User: The target is nucleoside triphosphatase NudI: MRAIIVRDGRLLLVNAYPGDRSDLWCAPGGGVEPGQSLPDNLRREVREECGLTIEVGPLALVNEFHDPESGFHQVDLFFRCAITAGRIDPAWTDPDNVVHSRHFFAPAELGSIRLKPDSLTRVAFGNGGVPHYDPLEVLVP

The starting nanobody, numbered sequentially, is: QVQLVESGGALVQPGGSLRLSCAASGFTVSKYLMRWYRQAPGKEREWVAGMNSRGDSTSYEDSVKGRFTISRDDARNTVYLQMNSLKPEDTAVYYCNVLVGEEYWGQGTQVTVSS

Folding the sequences together gives this model.
């Protein structure tokens, strides 16, 4: 699950891989724990990764990531969210030690970074409506 | 310690050119997102240009597109901003920026475009 968070016209992104092995950016979020709703899982993950309290809104994007060589296949759900409390603190520590970079990017800035999924910018800064669906996006390092 | 030191700011006439330099230490410029910002008097700091870690994707704020070019020299661990066709509205302190887990800033270099 992933949170699409736009504040003051800027999209919140985090490092996709721990450490300095990759320069890929993605939306904050993570896996689903059994027994919790999708919104509850997403609120927990965003709090852990970013130190933010969010309100989870509508589903905006369904994306399939896969690696044809290994057979890995994942369905990822992206929800439009709004920040209700907190702010990005440079000293914030992800308890899982995965997320170490957090930044709000303006649309013009996104051309100078690598991010996945490819449709994220269009969905994040577009109007609502019917959720977008991306089949079979290849995982990248 | 991550450090960024900008240089090359000067007084120039409209239509002139400048190249700013950002000498980096404490990290390798080719591993991180490098950016230029500027701040005019009484205004908030604004993003100007960015370059991904691979150096193969760049982007620019609309008002500088076609006039400014971000580049880097990996051997010197230095990032550049080539500024052409300068206008009075380009007058600002220019800052280099890197995201190494968090943001780091240089001290800035003053660019003044005056007729």
């Amino acid at each position: 699950m992933r949170a699409i968070i736009v504040r003051d016209g800027r999209l919140l992104l985090v490092n996709a891989y721990p450490g300095d092995r990759s320069d890929l950016w993605c939306a904050p979020g993570g896996g689903v724990e059994p027994g919790q709703s999708l919104p509850d899982n997403l609120r927990r993950e965003v709090r852990e990764e970013c130190g933010l309290t969010i309100e989870v809104g509508p589903l905006a994007l369904v994306n399939e990531f896969h690696d044809p060589e290994s057979g890995f296949h994942q369905v990822d759900l992206f929800f439009r969210c709004a920040i209700t409390a907190g702010r990005i603190d440079p000293a914030w520590t992800d308890p899982d030690n995965v997320v170490h970079s957090r930044h709000f990017f303006a649309p013009a800035e996104l051309g100078s970074i690598r991010l996945k999924p490819d449709s994220l910018t269009r969905v994040a800064f577009g109007n609502g409506g019917v959720p977008h669906y991306d089949p079979l996006e290849v995982l990248v390092p | 310690q991550v450090q960024l030191v900008e240089s090359g700011g000067a007084l120039v006439q409209p239509g002139g050119s400048l190249r700013l330099s950002c000498a980096a230490s404490g990290f390798t410029v080719s591993k991180y997102l490098m950016r230029w910002y500027r701040q005019a008097p009484g205004k908030e700091r604004e993003w100007v240009a960015g370059m991904n870690s691979r150096g193969d994707s760049t982007s620019y704020e609309d008002s500088v597109k076609g006039r400014f070019t971000i580049s880097r020299d990996d051997a010197r661990n230095t990032v550049y901003l080539q500024m052409n066709s300068l206008k009075p509205e380009d007058t600002a302190v220019y800052y280099c920026n890197v995201l190494v887990g968090e943001e780091y800033w240089g001290q800035g270099t003053q660019v003044t475009v005056s007729s």

Reply: All structures and outcomes here come from computational prediction, not measurement, and real binding may differ.

User: What does N52I+S59Y do?

Reply: In CDR2, Asn52 makes a backbone hydrogen bond with target Ser112, while Ser59 hydrogen-bonds to target Ala108 and Ser112 and touches Gly111. The variant scores far below the starting design. No reliable pose emerges, though tyrosine may be too bulky here.

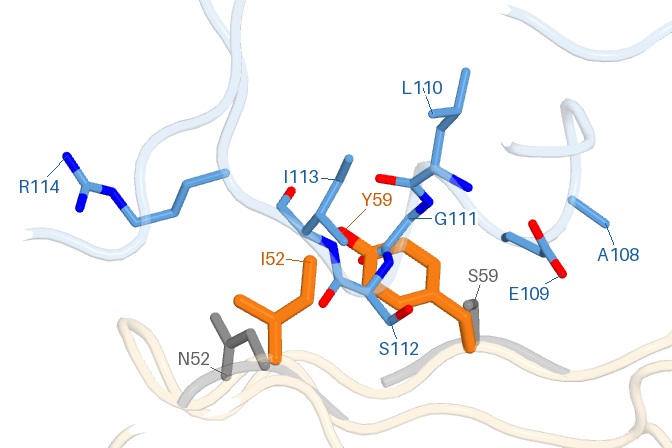
N52I+S59Y is overlaid on the earlier pose, with old side chains gray, new ones orange, and target residues including Ala108 and Ser112 blue. Throughout, dashed lines are the polar contacts of just the one model drawn; some don't hold up in repeat predictions, and the text doesn't count them.

User: What about G101S?

Reply: Gly101 in CDR3 only grazes target His100 and Ser101. The result is level with the starting design, which stays. Serine makes the same marginal contacts, apparently adding little.

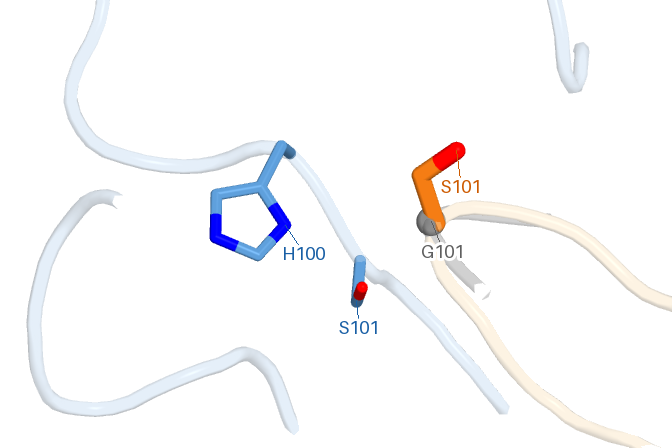
G101S is shown beside target His100 and Ser101.

User: How does S53D+L99F fare?

Reply: Ser53 in CDR2 hydrogen-bonds to target Asp23, and Leu99 in CDR3 rests against target Trp25 and His103. The modelled interaction gets much weaker, with no dependable placement. Aspartate could repel target Asp23, or phenylalanine could crowd its aromatic neighbours.

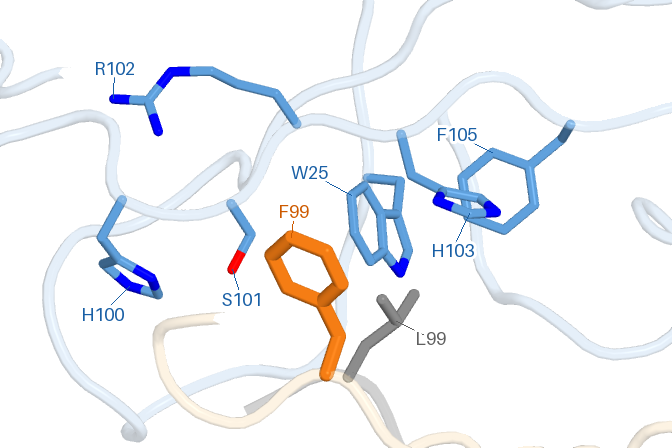
L99F is overlaid on the earlier pose near target Trp25, His103 and Phe105.

User: And L33I+G101F?

Reply: Leu33 in CDR1 nestles against target Phe105, Ser112 and Ile113; binder Gly101 skims target His100 and Ser101. This pair scores far below the start. The pose is uncertain, so either altered branching at 33 or added bulk at 101 could be responsible.

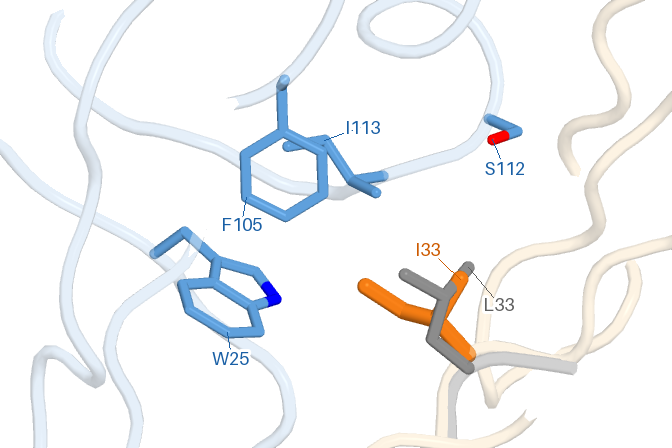
L33I appears among target Trp25, Phe105, Ser112 and Ile113.

User: What happens with R54A+L99D?

Reply: Arg54 in CDR2 touches target Arg114 despite their like charges, and binder Leu99 contacts target Trp25 and His103. The predicted interaction becomes much weaker, and no clear complex forms. Burying aspartate against aromatic rings may cost more than any relief of repulsion gains.

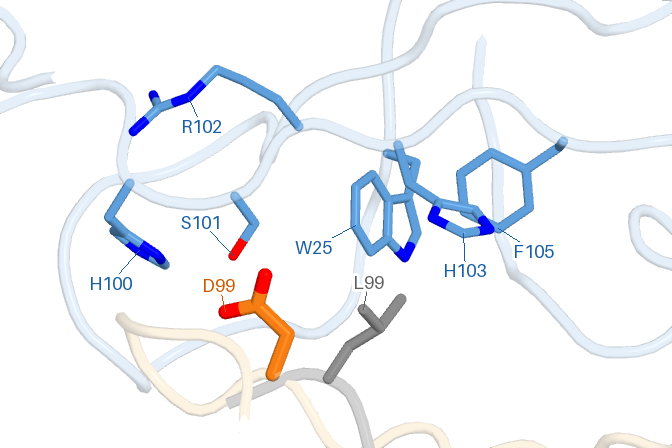
L99D is shown with target Trp25, His103 and Phe105.

User: What does S53V+S59T give?

Reply: Both binder serines form hydrogen bonds, Ser53 to target Asp23 and Ser59 to target Ala108 and Ser112. The variant lands far below the start, without a trustworthy pose. Valine lacks the hydroxyl, and either branched side chain might fit poorly.

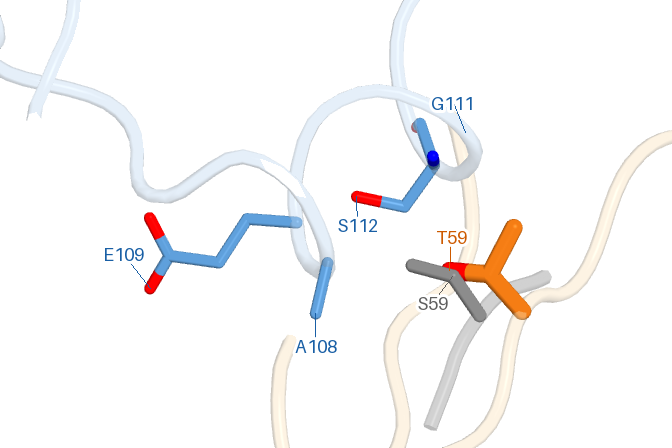
S59T sits beside target Ala108, Gly111 and Ser112.

User: How about L33V+S57K?

Reply: Binder Leu33 contacts target Phe105, Ser112 and Ile113, while Ser57 in CDR2 hardly reaches target Gly111 and Ser112. This variant scores above the start and becomes the best design so far. Val33 keeps only the contact with target Ile113, while Lys57 lies against target Ser112 and Arg114. The longer reach at 57 may help, but neither substitution is tested alone.

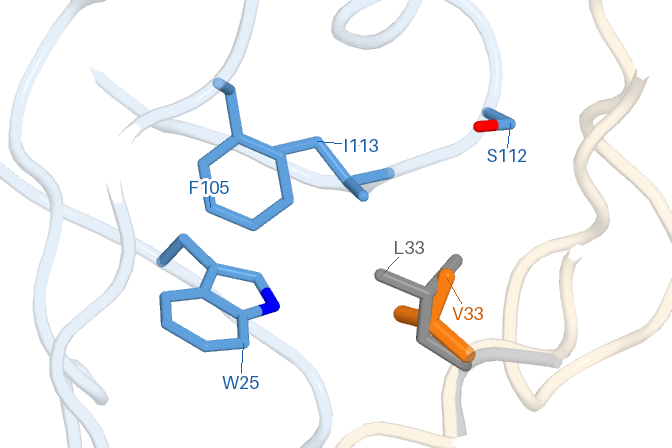
L33V is shown near target Phe105, Ser112 and Ile113.

User: What follows from R54S+S59K?

Reply: Binder Arg54 leans on target Arg114, and binder Ser59 still hydrogen-bonds to target Ala108 and Ser112. Against the best design so far, the modelled interaction gets much weaker. Placement is unreliable; lysine may be too long for the space serine occupies.

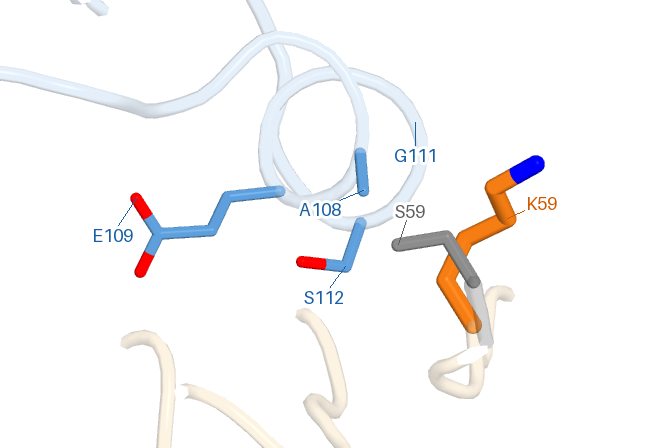
S59K appears with target Ala108, Glu109 and Ser112.

User: And V33E+E103D?

Reply: Binder Val33 touches target Ile113, and Glu103 in CDR3 touches target His103. The pair scores far below the best design so far and yields no convincing pose. A charge beside hydrophobic isoleucine is a plausible cause, though shortening residue 103 may also matter.

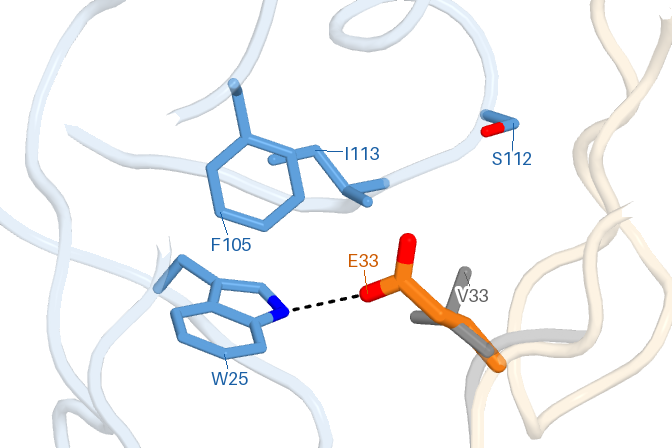
V33E is drawn among target Trp25, Phe105 and Ile113.

User: What does S53A+E103N change?

Reply: Binder Ser53 hydrogen-bonds to target Asp23, while binder Glu103 lies against target His103. The predicted interaction gets weaker. Ala53 touches target Asp23 without that bond, and Asn103 scarcely reaches target His103. Binder Arg35 also loses a salt bridge to target Glu109, and any of these losses could contribute.

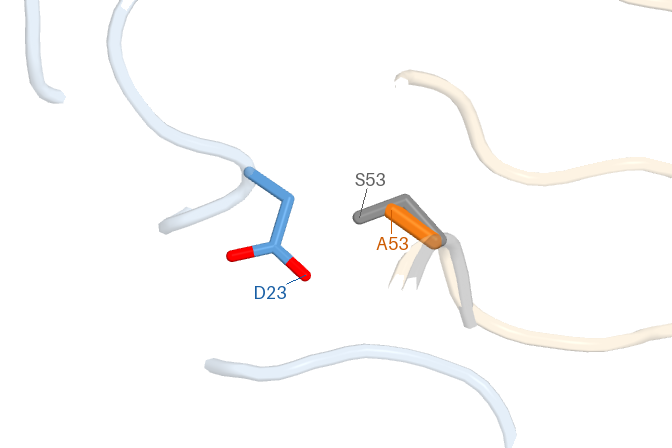
S53A is shown next to target Asp23.

User: How does R35K do?

Reply: Arg35 in CDR1 touches and hydrogen-bonds to target His103 and pairs with target Glu109. Lysine scores far below the best design so far, leaving the pose unresolved. Since the charge is retained, arginine's reach and broad hydrogen-bonding group probably matter.

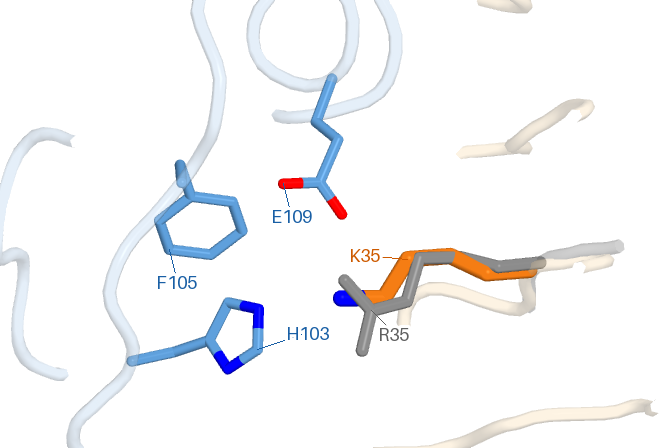
R35K appears beside target His103, Phe105 and Glu109.

User: What about K57L+S59D?

Reply: Binder Lys57 contacts target Ser112 and Arg114, and binder Ser59 hydrogen-bonds to target Ala108 and Ser112. The modelled interaction gets stronger, so both substitutions carry forward. Leu57 adds contact with target Ile113, while Asp59 rests on target Gly111 and Ser112 without serine's hydrogen bonds. Framework Tyr37 gains a hydrogen bond to target Glu109, and binder Arg35 loses its bond to target His103. Better packing and less positive charge near target Arg114 may explain the gain, though the two effects cannot be separated.

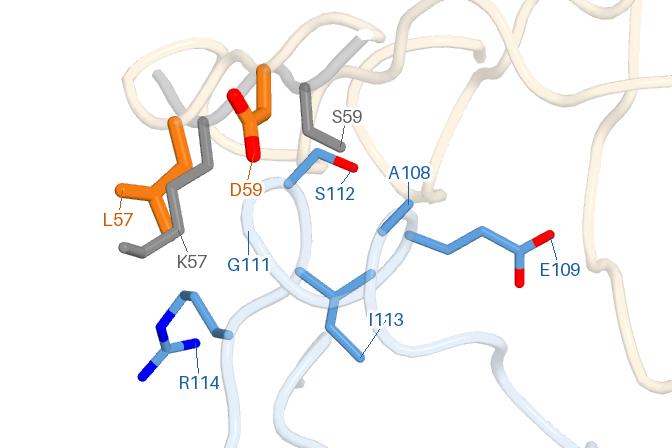
K57L+S59D is shown along target Gly111, Ser112, Ile113 and Arg114.

User: What comes of G50Y+S53F?

Reply: Gly50 in CDR2 just brushes target Ser112, and binder Ser53 hydrogen-bonds to target Asp23. The variant falls far below the best design so far. It has no settled pose, perhaps because the rings cannot fit where such small residues sit.

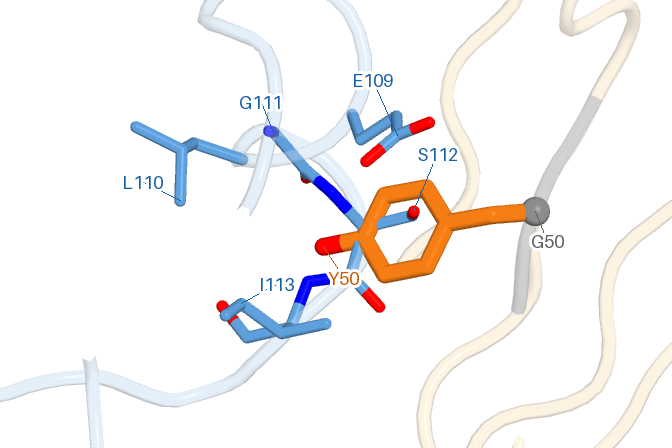
G50Y is overlaid on the earlier pose near target Glu109, Ser112 and Ile113.

User: And V33F?

Reply: Binder Val33 sits against target Ile113. With phenylalanine, the predicted interaction is much weaker and the placement uncertain. Both side chains are hydrophobic, which suggests a limit on size.

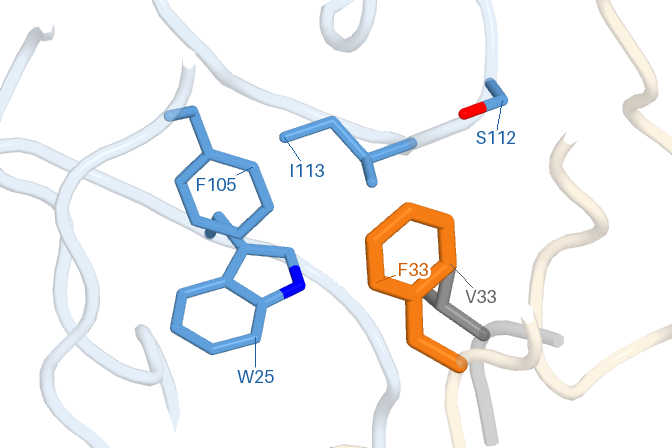
V33F appears among target Trp25, Phe105 and Ile113.

User: What is the effect of S53G?

Reply: Binder Ser53 offers a hydrogen bond to target Asp23. Glycine scores above the best design so far and is kept. Its backbone now bonds to target Asp23, and binder Asn52 gains a bond there too. Binder Lys31 meets target Asp20, and binder Arg35 regains its hydrogen bond to target His103. Glycine's flexibility may let the loop settle closer, something alanine and larger residues would not offer.

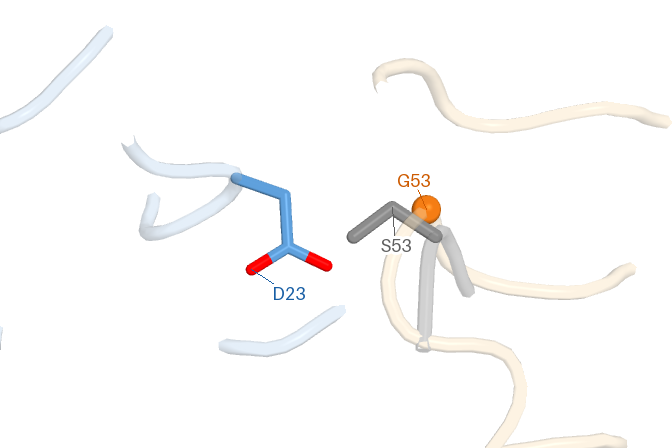
S53G is drawn beside target Asp23.

User: How does R54P compare?

Reply: Binder Arg54 now makes a salt bridge and a backbone hydrogen bond with target Asp23, bonds to the backbone of target Pro141, and touches target Arg114. The variant scores about the same, so arginine stays. Pro54 merely touches target Asp23, and binder Gly53 loses its bond there. The contacts do not readily explain the tie, though reduced repulsion might offset the losses.

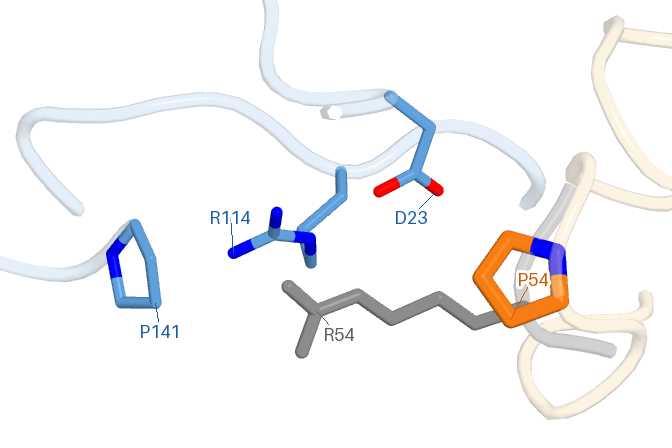
R54P is shown with target Asp23, Arg114 and Pro141.

User: What does D59L+G101A do?

Reply: Binder Asp59 lies against target Gly111 and Ser112, and the backbone of binder Gly101 now hydrogen-bonds to target Ser101. The modelled interaction gets much weaker, with no credible pose. Leucine may suit that polar loop poorly, or alanine may disturb the backbone bond, although serine at 101 is tolerated in the starting design.

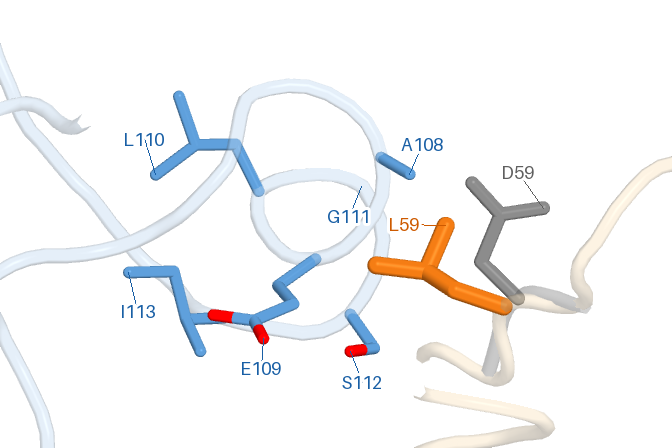
D59L is overlaid on the earlier pose near target Ala108, Gly111 and Ser112.

User: Which design is best overall, and what does this target want?

Reply: The best carries L33V+S53G+S57L+S59D and scores far above the start, with a confidently predicted interface. Its sequence is: QVQLVESGGALVQPGGSLRLSCAASGFTVSKYVMRWYRQAPGKEREWVAGMNGRGDLTDYEDSVKGRFTISRDDARNTVYLQMNSLKPEDTAVYYCNVLVGEEYWGQGTQVTVSS

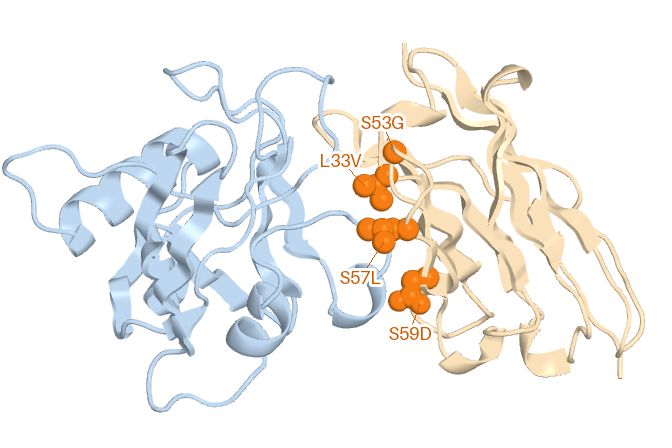
The final complex shows the target in pale blue and the binder in pale orange, with side chains that differ from the start as orange spheres.

The predictions favor arginine at binder position 35, spanning target His103 and Glu109. Framework Tyr37 and Trp47 support it around target Glu109, though neither is varied. Modest aliphatic side chains supply packing: binder Val33 against target Ile113, binder Leu57 along target Ser112 to Arg114, and binder Leu99 against target Trp25, His103 and Phe105.

In CDR2, they favor glycine at 53, which joins binder Asn52 and Arg54 around target Asp23, although proline is tolerated at 54. Position 59 appears to suit a short polar residue, aspartate or serine.

They disfavor lysine at 35 and phenylalanine at 33, each tested alone. Paired substitutions argue more tentatively against acidic residues at 33, 53 or 99, bulky ones at 50, 53, 59, 99 or 101, and shortening binder Glu103.